Mutating a minibinder against ribosomal protein L30

The binder covers a largely helical surface of its target, the 50S ribosomal protein L30 from Candidatus Woesearchaeota. One part offers methionines and a valine bordered by charged side chains, and another combines a lysine-rich loop with a short helix. The binder is a helical miniprotein of 70 residues. All complexes here are modelled and all outcomes predicted, with nothing measured.

Target sequence: MAEKKTTAAPASSGRIAIVLVRGMVGLTQEIKDTLQMLRLGHKNYCAVVADTPVNRGMIQKVKDYVTYGPISDATFTELVAKRGEEFKARLTDSKKKYSYKVLEVAGKKYKPYFRLNPPRKGFGRKGIKMAFKVGGGLGFRGDKMDDLIMRML

Starting binder: GISLEEAIYILDEMVDEGEYSDEEMKEILRILLDKRRWESEKDYKFFLKFVRFVAEYDPRFRRIFEEVTQ

Folding the sequences together gives this model.
């Protein structure tokens, strides 16, 4: 009978999208650090992460500043196609020694975050300080996250 | 030198993908934890915060991190 907390079971894709909905002014250092770990440096940035304990821990720390939920493969494909940026960091041998695998990973990947437009029709009618489930724009969106992402492309 | 953006990306890939052997993860960590390879001491200290956060939530990574820092 007792439903576990949300069983926000992993989407078939296993991807969680996270969008920063509040500006960076007035945040504590702990929150700023966690947002930086997620690569969410500006309002309307979106990170896509795997559903892991580490990533869930980060989401929980910043849950009052973000909206998040699982996204489908189709949504992720559109996100990458329209907002993906190739990662272009250069690594050189003159100042550091990297393993072969470290260099491969860094050289050919898209950035782990996406710069999105503000959503058409906003984040929620009651604003970004109210939870999504009561009509606001904040927190877990469940299967409505695909819609939000598409409105921000 | 190692930049914070590169290090976070590499750590994310290493932990999220799960495709690396324990020995590969140790090798990567030895490189990333070498302060002398970093462009910025401030960025290195932030990266250490991230590493410790990951170790708190991922037991395999914690074991590997402890082995590298012993």
């Amino acid at each position: 009978m007792a439903e576990k907390k949300t069983t926000a079971a992993p989407a078939s894709s296993g991807r969680i999208a996270i969008v920063l909905v509040r500006g960076m002014v007035g945040l504590t250092q702990e929150i700023k650090d966690t947002l930086q770990m997620l690569r969410l440096g500006h309002k309307n940035y979106c990170a896509v992460v795997a559903d892991t304990p580490v990533n869930r821990g980060m989401i929980q720390k910043v849950k009052d500043y973000v909206t998040y939920g699982p996204i489908s493969d189709a949504t992720f494909t559109e996100l990458v196609a329209k907002r993906g940026e190739e990662f272009k960091a250069r690594l050189t041998d003159s100042k550091k020694k990297y393993s072969y695998k470290v260099l491969e990973v860094a050289g050919k990947k898209y950035k782990p975050y996406f710069r999105l437009n503000p959503p058409r029709k906003g984040f929620g009618r009651k604003g970004i300080k109210m939870a999504f489930k009561v009509g606001g724009g904040l927190g877990f969106r469940g299967d409505k996250m695909d819609d939000l992402i598409m409105r921000m492309l | 030198g190692i930049s914070l953006e590169e290090a976070i990306y590499i750590l994310d890939e290493m932990v999220d993908e799960g495709e690396y052997s324990d020995e590969e993860m140790k090798e990567i960590l030895r490189i990333l934890l070498d302060k002398r390879r970093w462009e910025s001491e401030k960025d290195y200290k932030f990266f250490l915060k991230f590493v410790r956060f990951v170790a708190e939530y991922d037991p395999r990574f914690r074991r590997i991190f402890e082995e590298v820092t012993q």

Each trial mutates the running best, which is initially the starting binder.

1. I2W enlarges a binder loop residue that has no lasting contact with the target. Should we prioritize it when choosing binders to make? Result: No particular reason; predicted binding is about the same, and the running best stays. The tryptophan reaches target L91 and V102, but this added contact apparently contributes little.

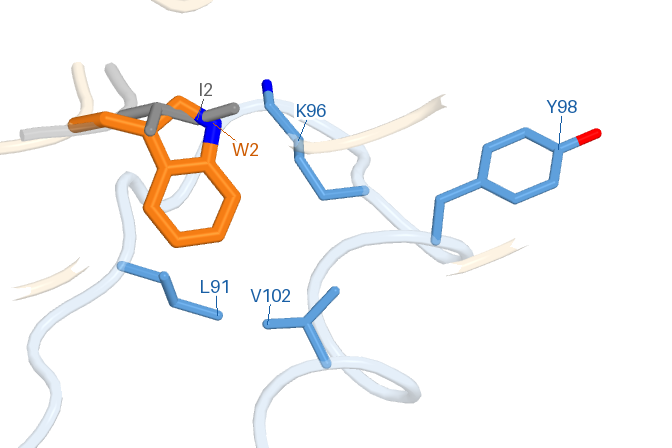
I2W near target L91, Y98 and V102, with the old side chain gray, the new one orange and target residues blue. Only one of the repeated predictions is pictured each time, with dashes for its possible hydrogen bonds; a bond that most other predictions lack is treated as absent in the text.

2. D16W replaces an aspartate in the binder's first helix that lies against target A50 and hydrogen-bonds to target N55. Does binding go down? Result: Yes, it is predicted to drop sharply. No reliable bound arrangement emerges. A bulky ring probably suits this spot less than a small hydrogen-bond acceptor does.

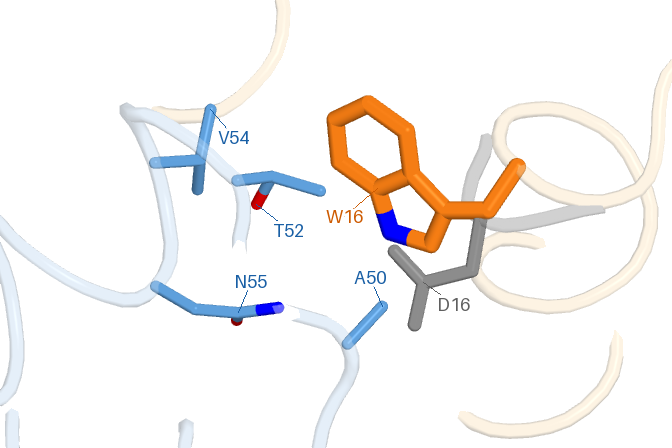
D16W with target A50, T52, V54 and N55.

3. I8W changes a first-helix residue resting on target R39, while F53M changes a third-helix ring touching target M37, V54, G57, M58 and K61. Is the pair worth making? Result: Probably not; binding is predicted to fall. The binder's placement becomes uncertain. Crowding at position 8 or loss of the broad ring contact could be responsible.

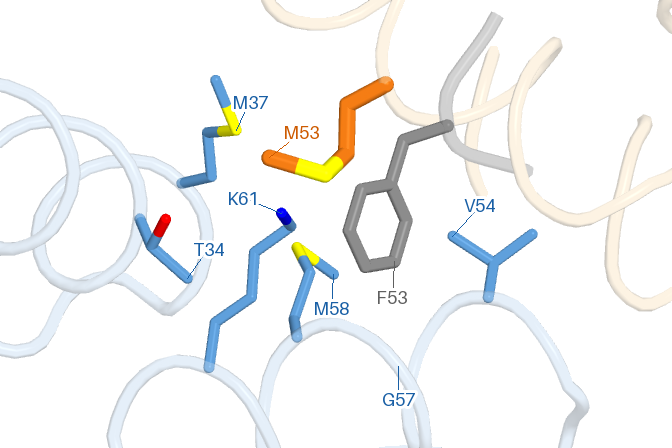
F53M among target M37, V54, G57, M58 and K61.

4. F50W and V54I enlarge third-helix residues: binder F50 touches target M37 and M58, and binder V54 meets the target's own V54. How does this variant fare against the running best? Result: It fares worse in the prediction. Both new side chains keep those partners, but binder I10 loses target V102. The extra bulk may shift the binder, though neither mutation can be singled out.

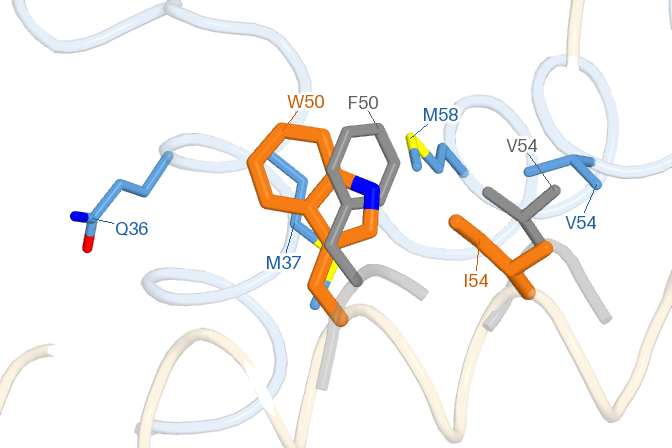
F50W and V54I with target Q36, M37, V54 and M58.

5. R37D reverses the charge of a binder loop residue that only grazes target K95, and Y57T shrinks a third-helix residue covering target P53, V54 and G57. Is the interaction likely to be reinforced? Result: No, it is predicted to be severely undermined. The modelled complex is unreliable. Losing the tyrosine's flat surface seems the likelier cause, but the pairing leaves that open.

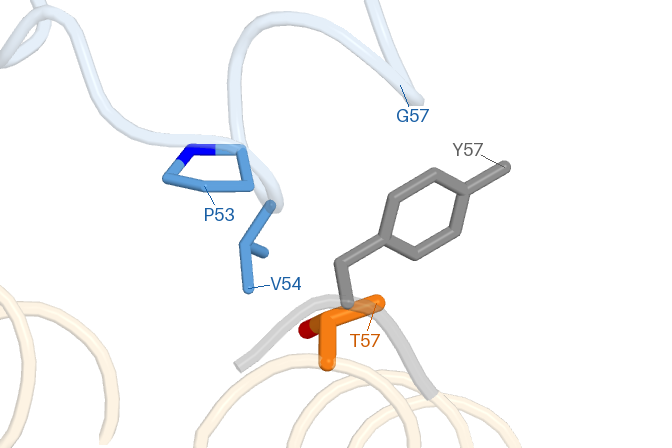
Y57T beside target P53, V54 and G57.

6. K49F replaces a third-helix lysine that forms a salt bridge with target D33. Which binds more tightly, this variant or the running best? Result: The running best, by a wide predicted margin. The variant finds no convincing position on the target, plausibly because phenylalanine offers the aspartate no opposite charge.

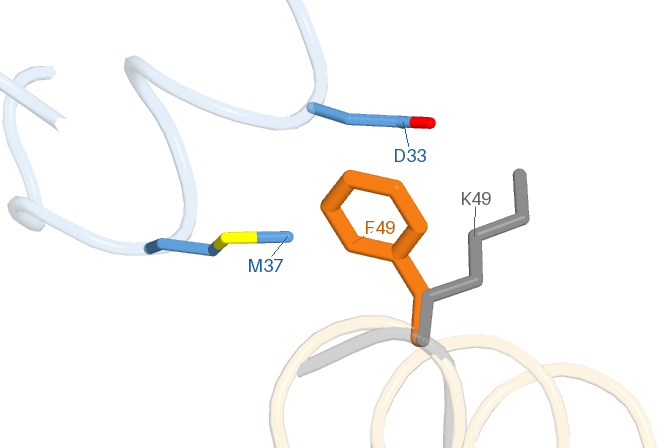
K49F laid onto the earlier design's pose, with target D33 and M37.

7. I8Y alters the binder's contact with target R39, and F46H alters a third-helix ring lying across target D33, Q36 and M37. Should this pair be a priority? Result: No, move it down the queue; predicted binding falls steeply. The new contacts are uncertain. Histidine may be too polar for its patch, tyrosine too bulky for its own, or both.

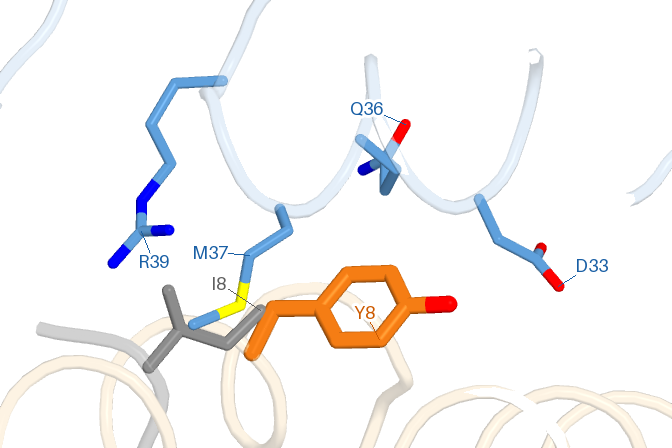
I8Y near target Q36, M37 and R39.

8. I31R puts a charge where the binder's second helix touches target Y98, and F50E puts another where its third meets target M37 and M58. Does binding go down? Result: Yes, a long way in the prediction. No trustworthy complex results. Burying either charge could be costly, and target D33 might repel the glutamate, but these effects are not separated.

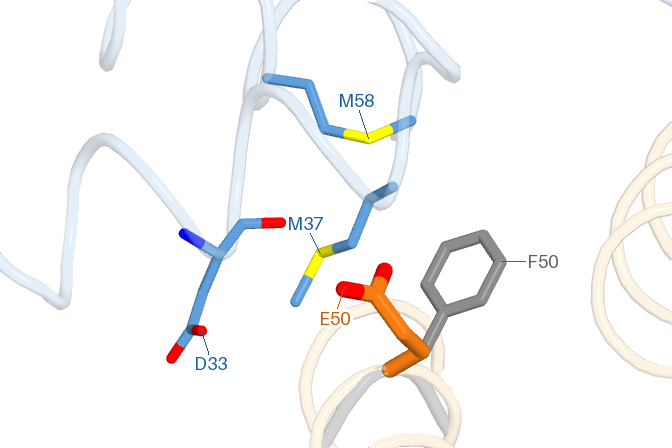
F50E overlaid on the earlier design's pose, with target D33, M37 and M58.

9. Y9F removes the hydroxyl from a first-helix ring touching target F87, A106, K109 and P112, while R37L replaces the arginine that brushes target K95. Worth trying? Result: Not for binding; little change is expected, and the running best stays. Binder F9 keeps the same partners and L37 makes no persistent contact, suggesting that the hydroxyl and the arginine are dispensable here.

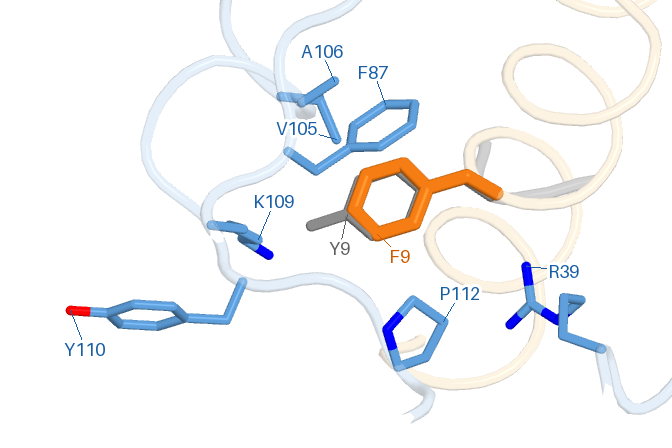
Y9F among target F87, A106, K109 and P112.

10. K49I puts a branched hydrocarbon in place of the binder lysine paired with target D33. How does it compare with the running best? Result: It is predicted to fare far worse. The binder cannot be placed reliably. Aromatic and aliphatic replacements now give the same answer, which points to the lost salt bridge.

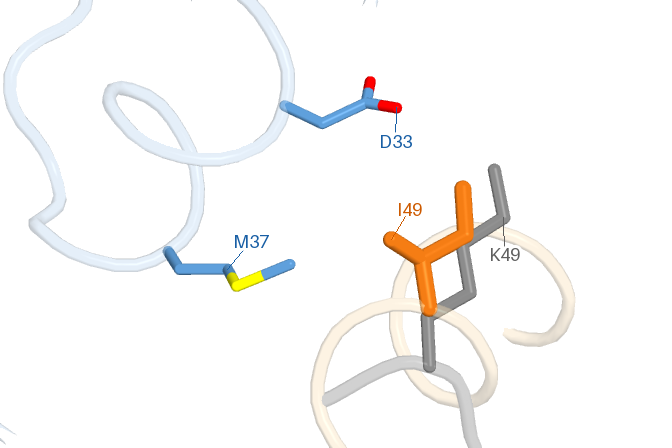
K49I beside target D33 and M37.

11. F53W enlarges the binder ring seated among target M37, V54, G57, M58 and K61. Is that likely to strengthen the interaction? Result: No, it is predicted to weaken greatly. No dependable binding geometry appears. The target's glycine probably leaves a shallow hollow that fits phenylalanine but cannot take the larger indole.

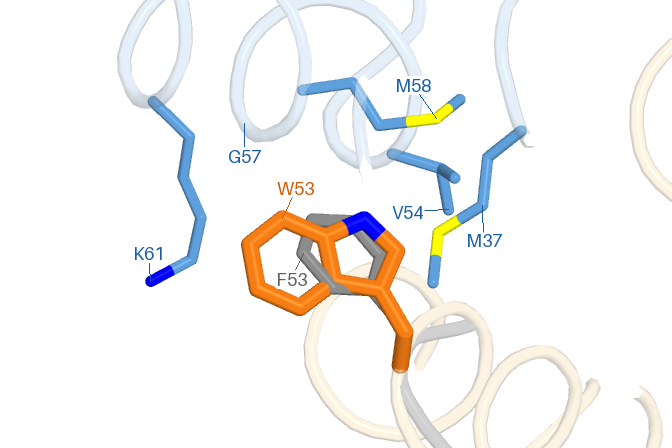
F53W laid onto the earlier design's pose, with target M37, V54, G57, M58 and K61.

12. F50K swaps the binder ring against target M37 and M58 for a lysine. Which binds more tightly, the variant or the running best? Result: The variant, by a large predicted margin, and it becomes the running best. Binder K50 still touches both methionines and adds a hydrogen bond to the backbone of target M37. Its carbon chain likely preserves the packing while its amine reaches a carbonyl oxygen. A charged glutamate cannot donate that bond, and tryptophan shows none in trial 4.

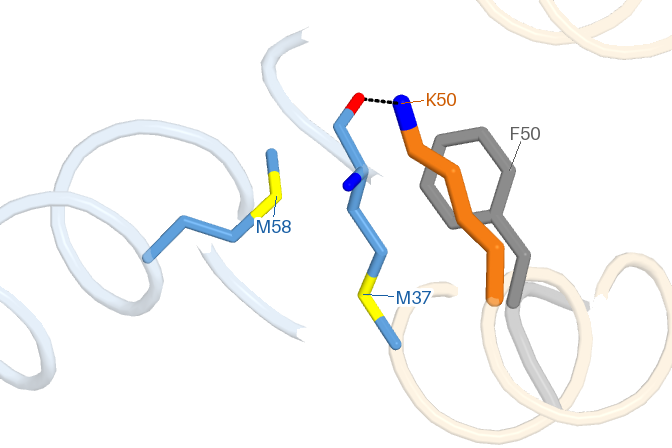
F50K with target M37 and M58.

13. E6V replaces a first-helix glutamate that, in the running best, touches target F87, A89 and R90 and hydrogen-bonds to the R90 backbone. With it comes K49H, at the salt bridge to target D33. Should we prioritize this variant? Result: No; predicted binding falls heavily. Its placement is unresolved. Valine's side chain cannot hydrogen-bond, and histidine is short and mostly neutral, so either could cost a polar anchor.

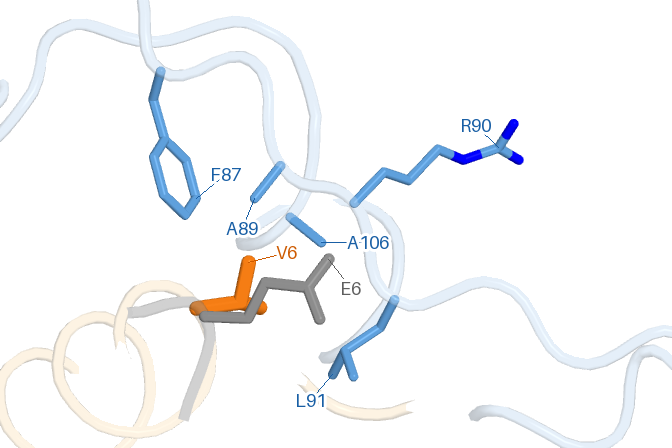
E6V overlaid on the earlier design's pose, with target F87, A89, R90 and L91.

14. E6R alone reverses the charge of that binder glutamate, bonded to the backbone of target R90. Does binding decline? Result: Yes, a steep decline is predicted. There is no credible complex to inspect. Like valine, arginine lacks a side-chain hydrogen-bond acceptor, which may be what this target loop needs.

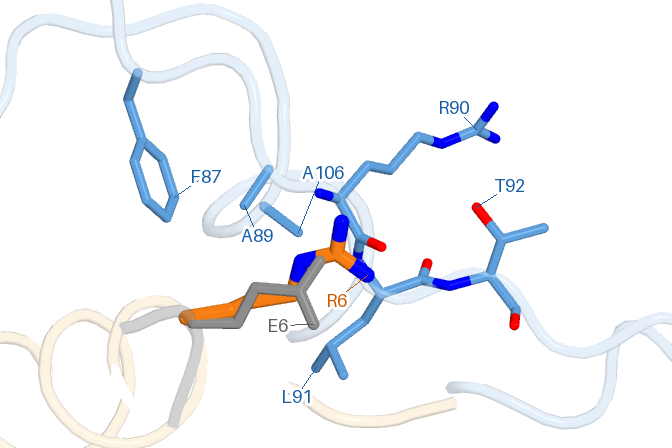
E6R laid onto the earlier design's pose, with target F87, A89, R90 and L91.

15. Y20D puts an aspartate in place of a binder loop tyrosine resting on target K101. Is it worth making? Result: Probably not; binding is predicted to fall sharply. The bound arrangement is left in doubt. A ring lying along the lysine's carbon chain may be worth more than a short side chain of opposite charge.

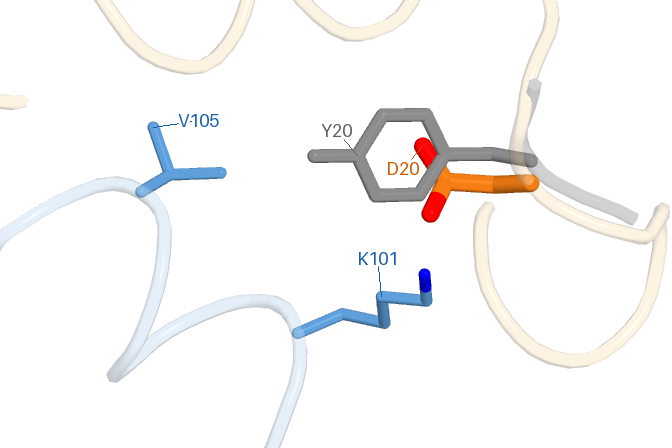
Y20D overlaid on the earlier design's pose, with target K101 and V105.

16. I28L reshapes a second-helix residue touching target V102, and F46M replaces the binder ring over target D33, Q36 and M37. How does the pair fare against the running best? Result: Its predicted binding is worse. Binder M46 keeps the ring's partners and L4 gains target Q36, but L28 loses steady contact. That loss, or a looser fit from flexible methionine, could explain the decline.

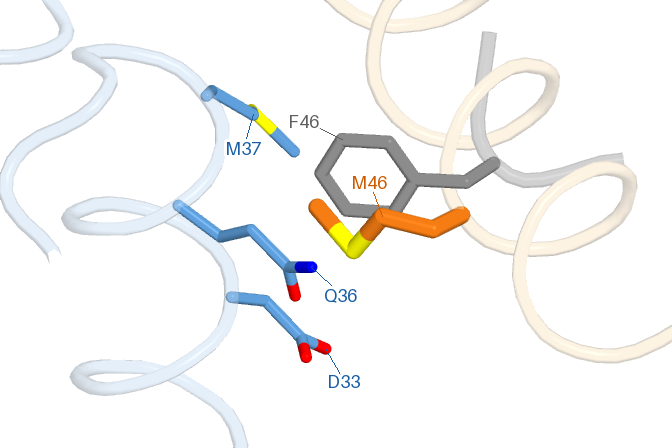
F46M with target D33, Q36 and M37.

17. I8M changes the binder isoleucine on target R39, and I31T changes the one on target Y98. Is the interaction likely to be reinforced? Result: Yes, it is predicted to strengthen, and both mutations join F50K in the running best. Each keeps its partner, while M8 adds target M37 and T31 adds target V102. Binder D12 gains a salt bridge with target R39, and binder E27 a hydrogen bond to target S99. Binder K50, however, leaves target M58 and sits near the like charge of target R39. A flexible side chain and a smaller one may let the helices settle more favorably overall, though neither earns the credit alone.

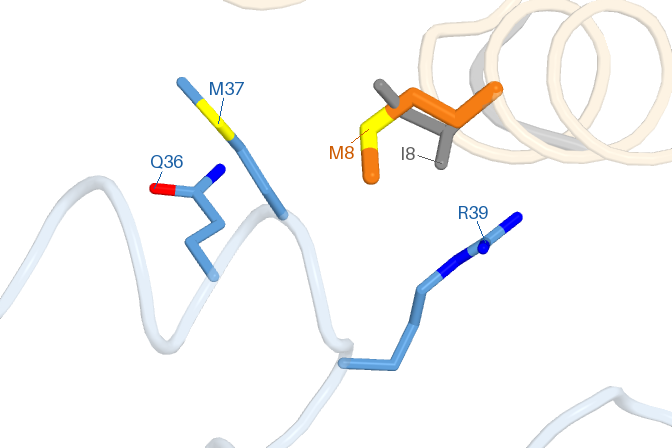
I8M beside target Q36, M37 and R39.

18. I10F enlarges a first-helix residue that now touches target V105. Which binds more tightly, this variant or the running best? Result: The running best, by far in the prediction, so it stays. The variant has no well-defined placement, perhaps because a rigid ring crowds the target's short helix.

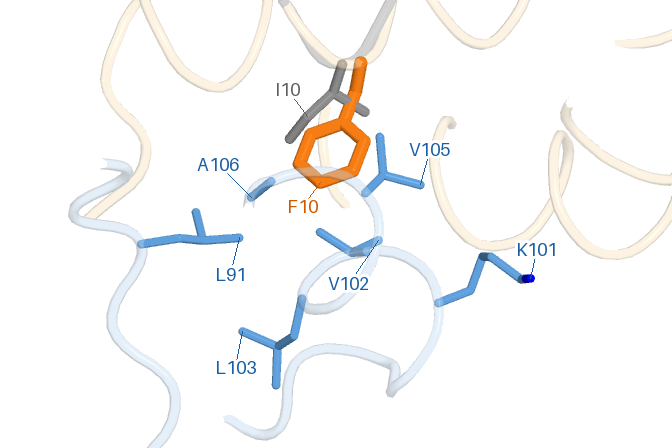
I10F laid onto the earlier design's pose, with target L91, V102, V105 and A106.

The best design overall carries I8M, I31T and F50K. It is predicted to bind far better than the start, and its interface is modelled with confidence.

Final binder: GISLEEAMYILDEMVDEGEYSDEEMKEILRTLLDKRRWESEKDYKFFLKKVRFVAEYDPRFRRIFEEVTQ

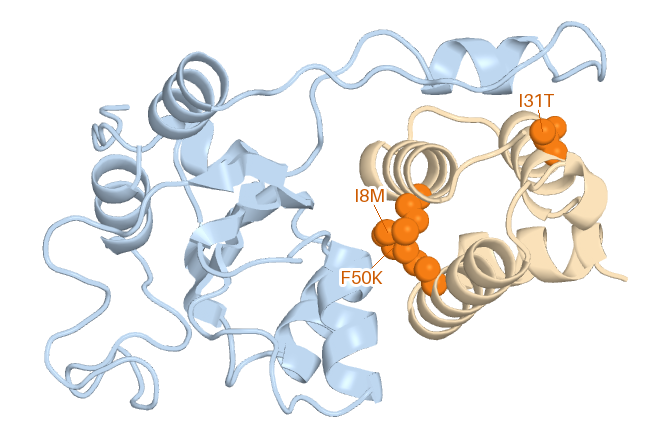
The whole final complex, with the target pale blue, the binder pale orange and the side chains changed by I8M, I31T and F50K as orange spheres.

What, then, does this target want? Along the binder's third helix, the predictions favor aromatic rings at F46, F53 and Y57, covering the surface around target M37, V54 and G57. Only F53 is tested alone, so the case for the others is less direct. They also favor two lysines there: K49 to pair with target D33, and K50 to combine packing with a hydrogen bond to the target's backbone.

Elsewhere on the binder, the predictions favor hydrogen-bonding acidic side chains at E6 and D16, a compact hydrophobe at I10, and a ring at Y20. Flexible M8 and small T31 are favored as a pair, while position 9 appears to accept tyrosine or phenylalanine. They argue against added bulk at positions 10, 16 and 53, hydrophobic replacements at 49, arginine at 6 and aspartate at 20. The favored mutations keep most of the existing packing while the interface gains well-placed polar contacts.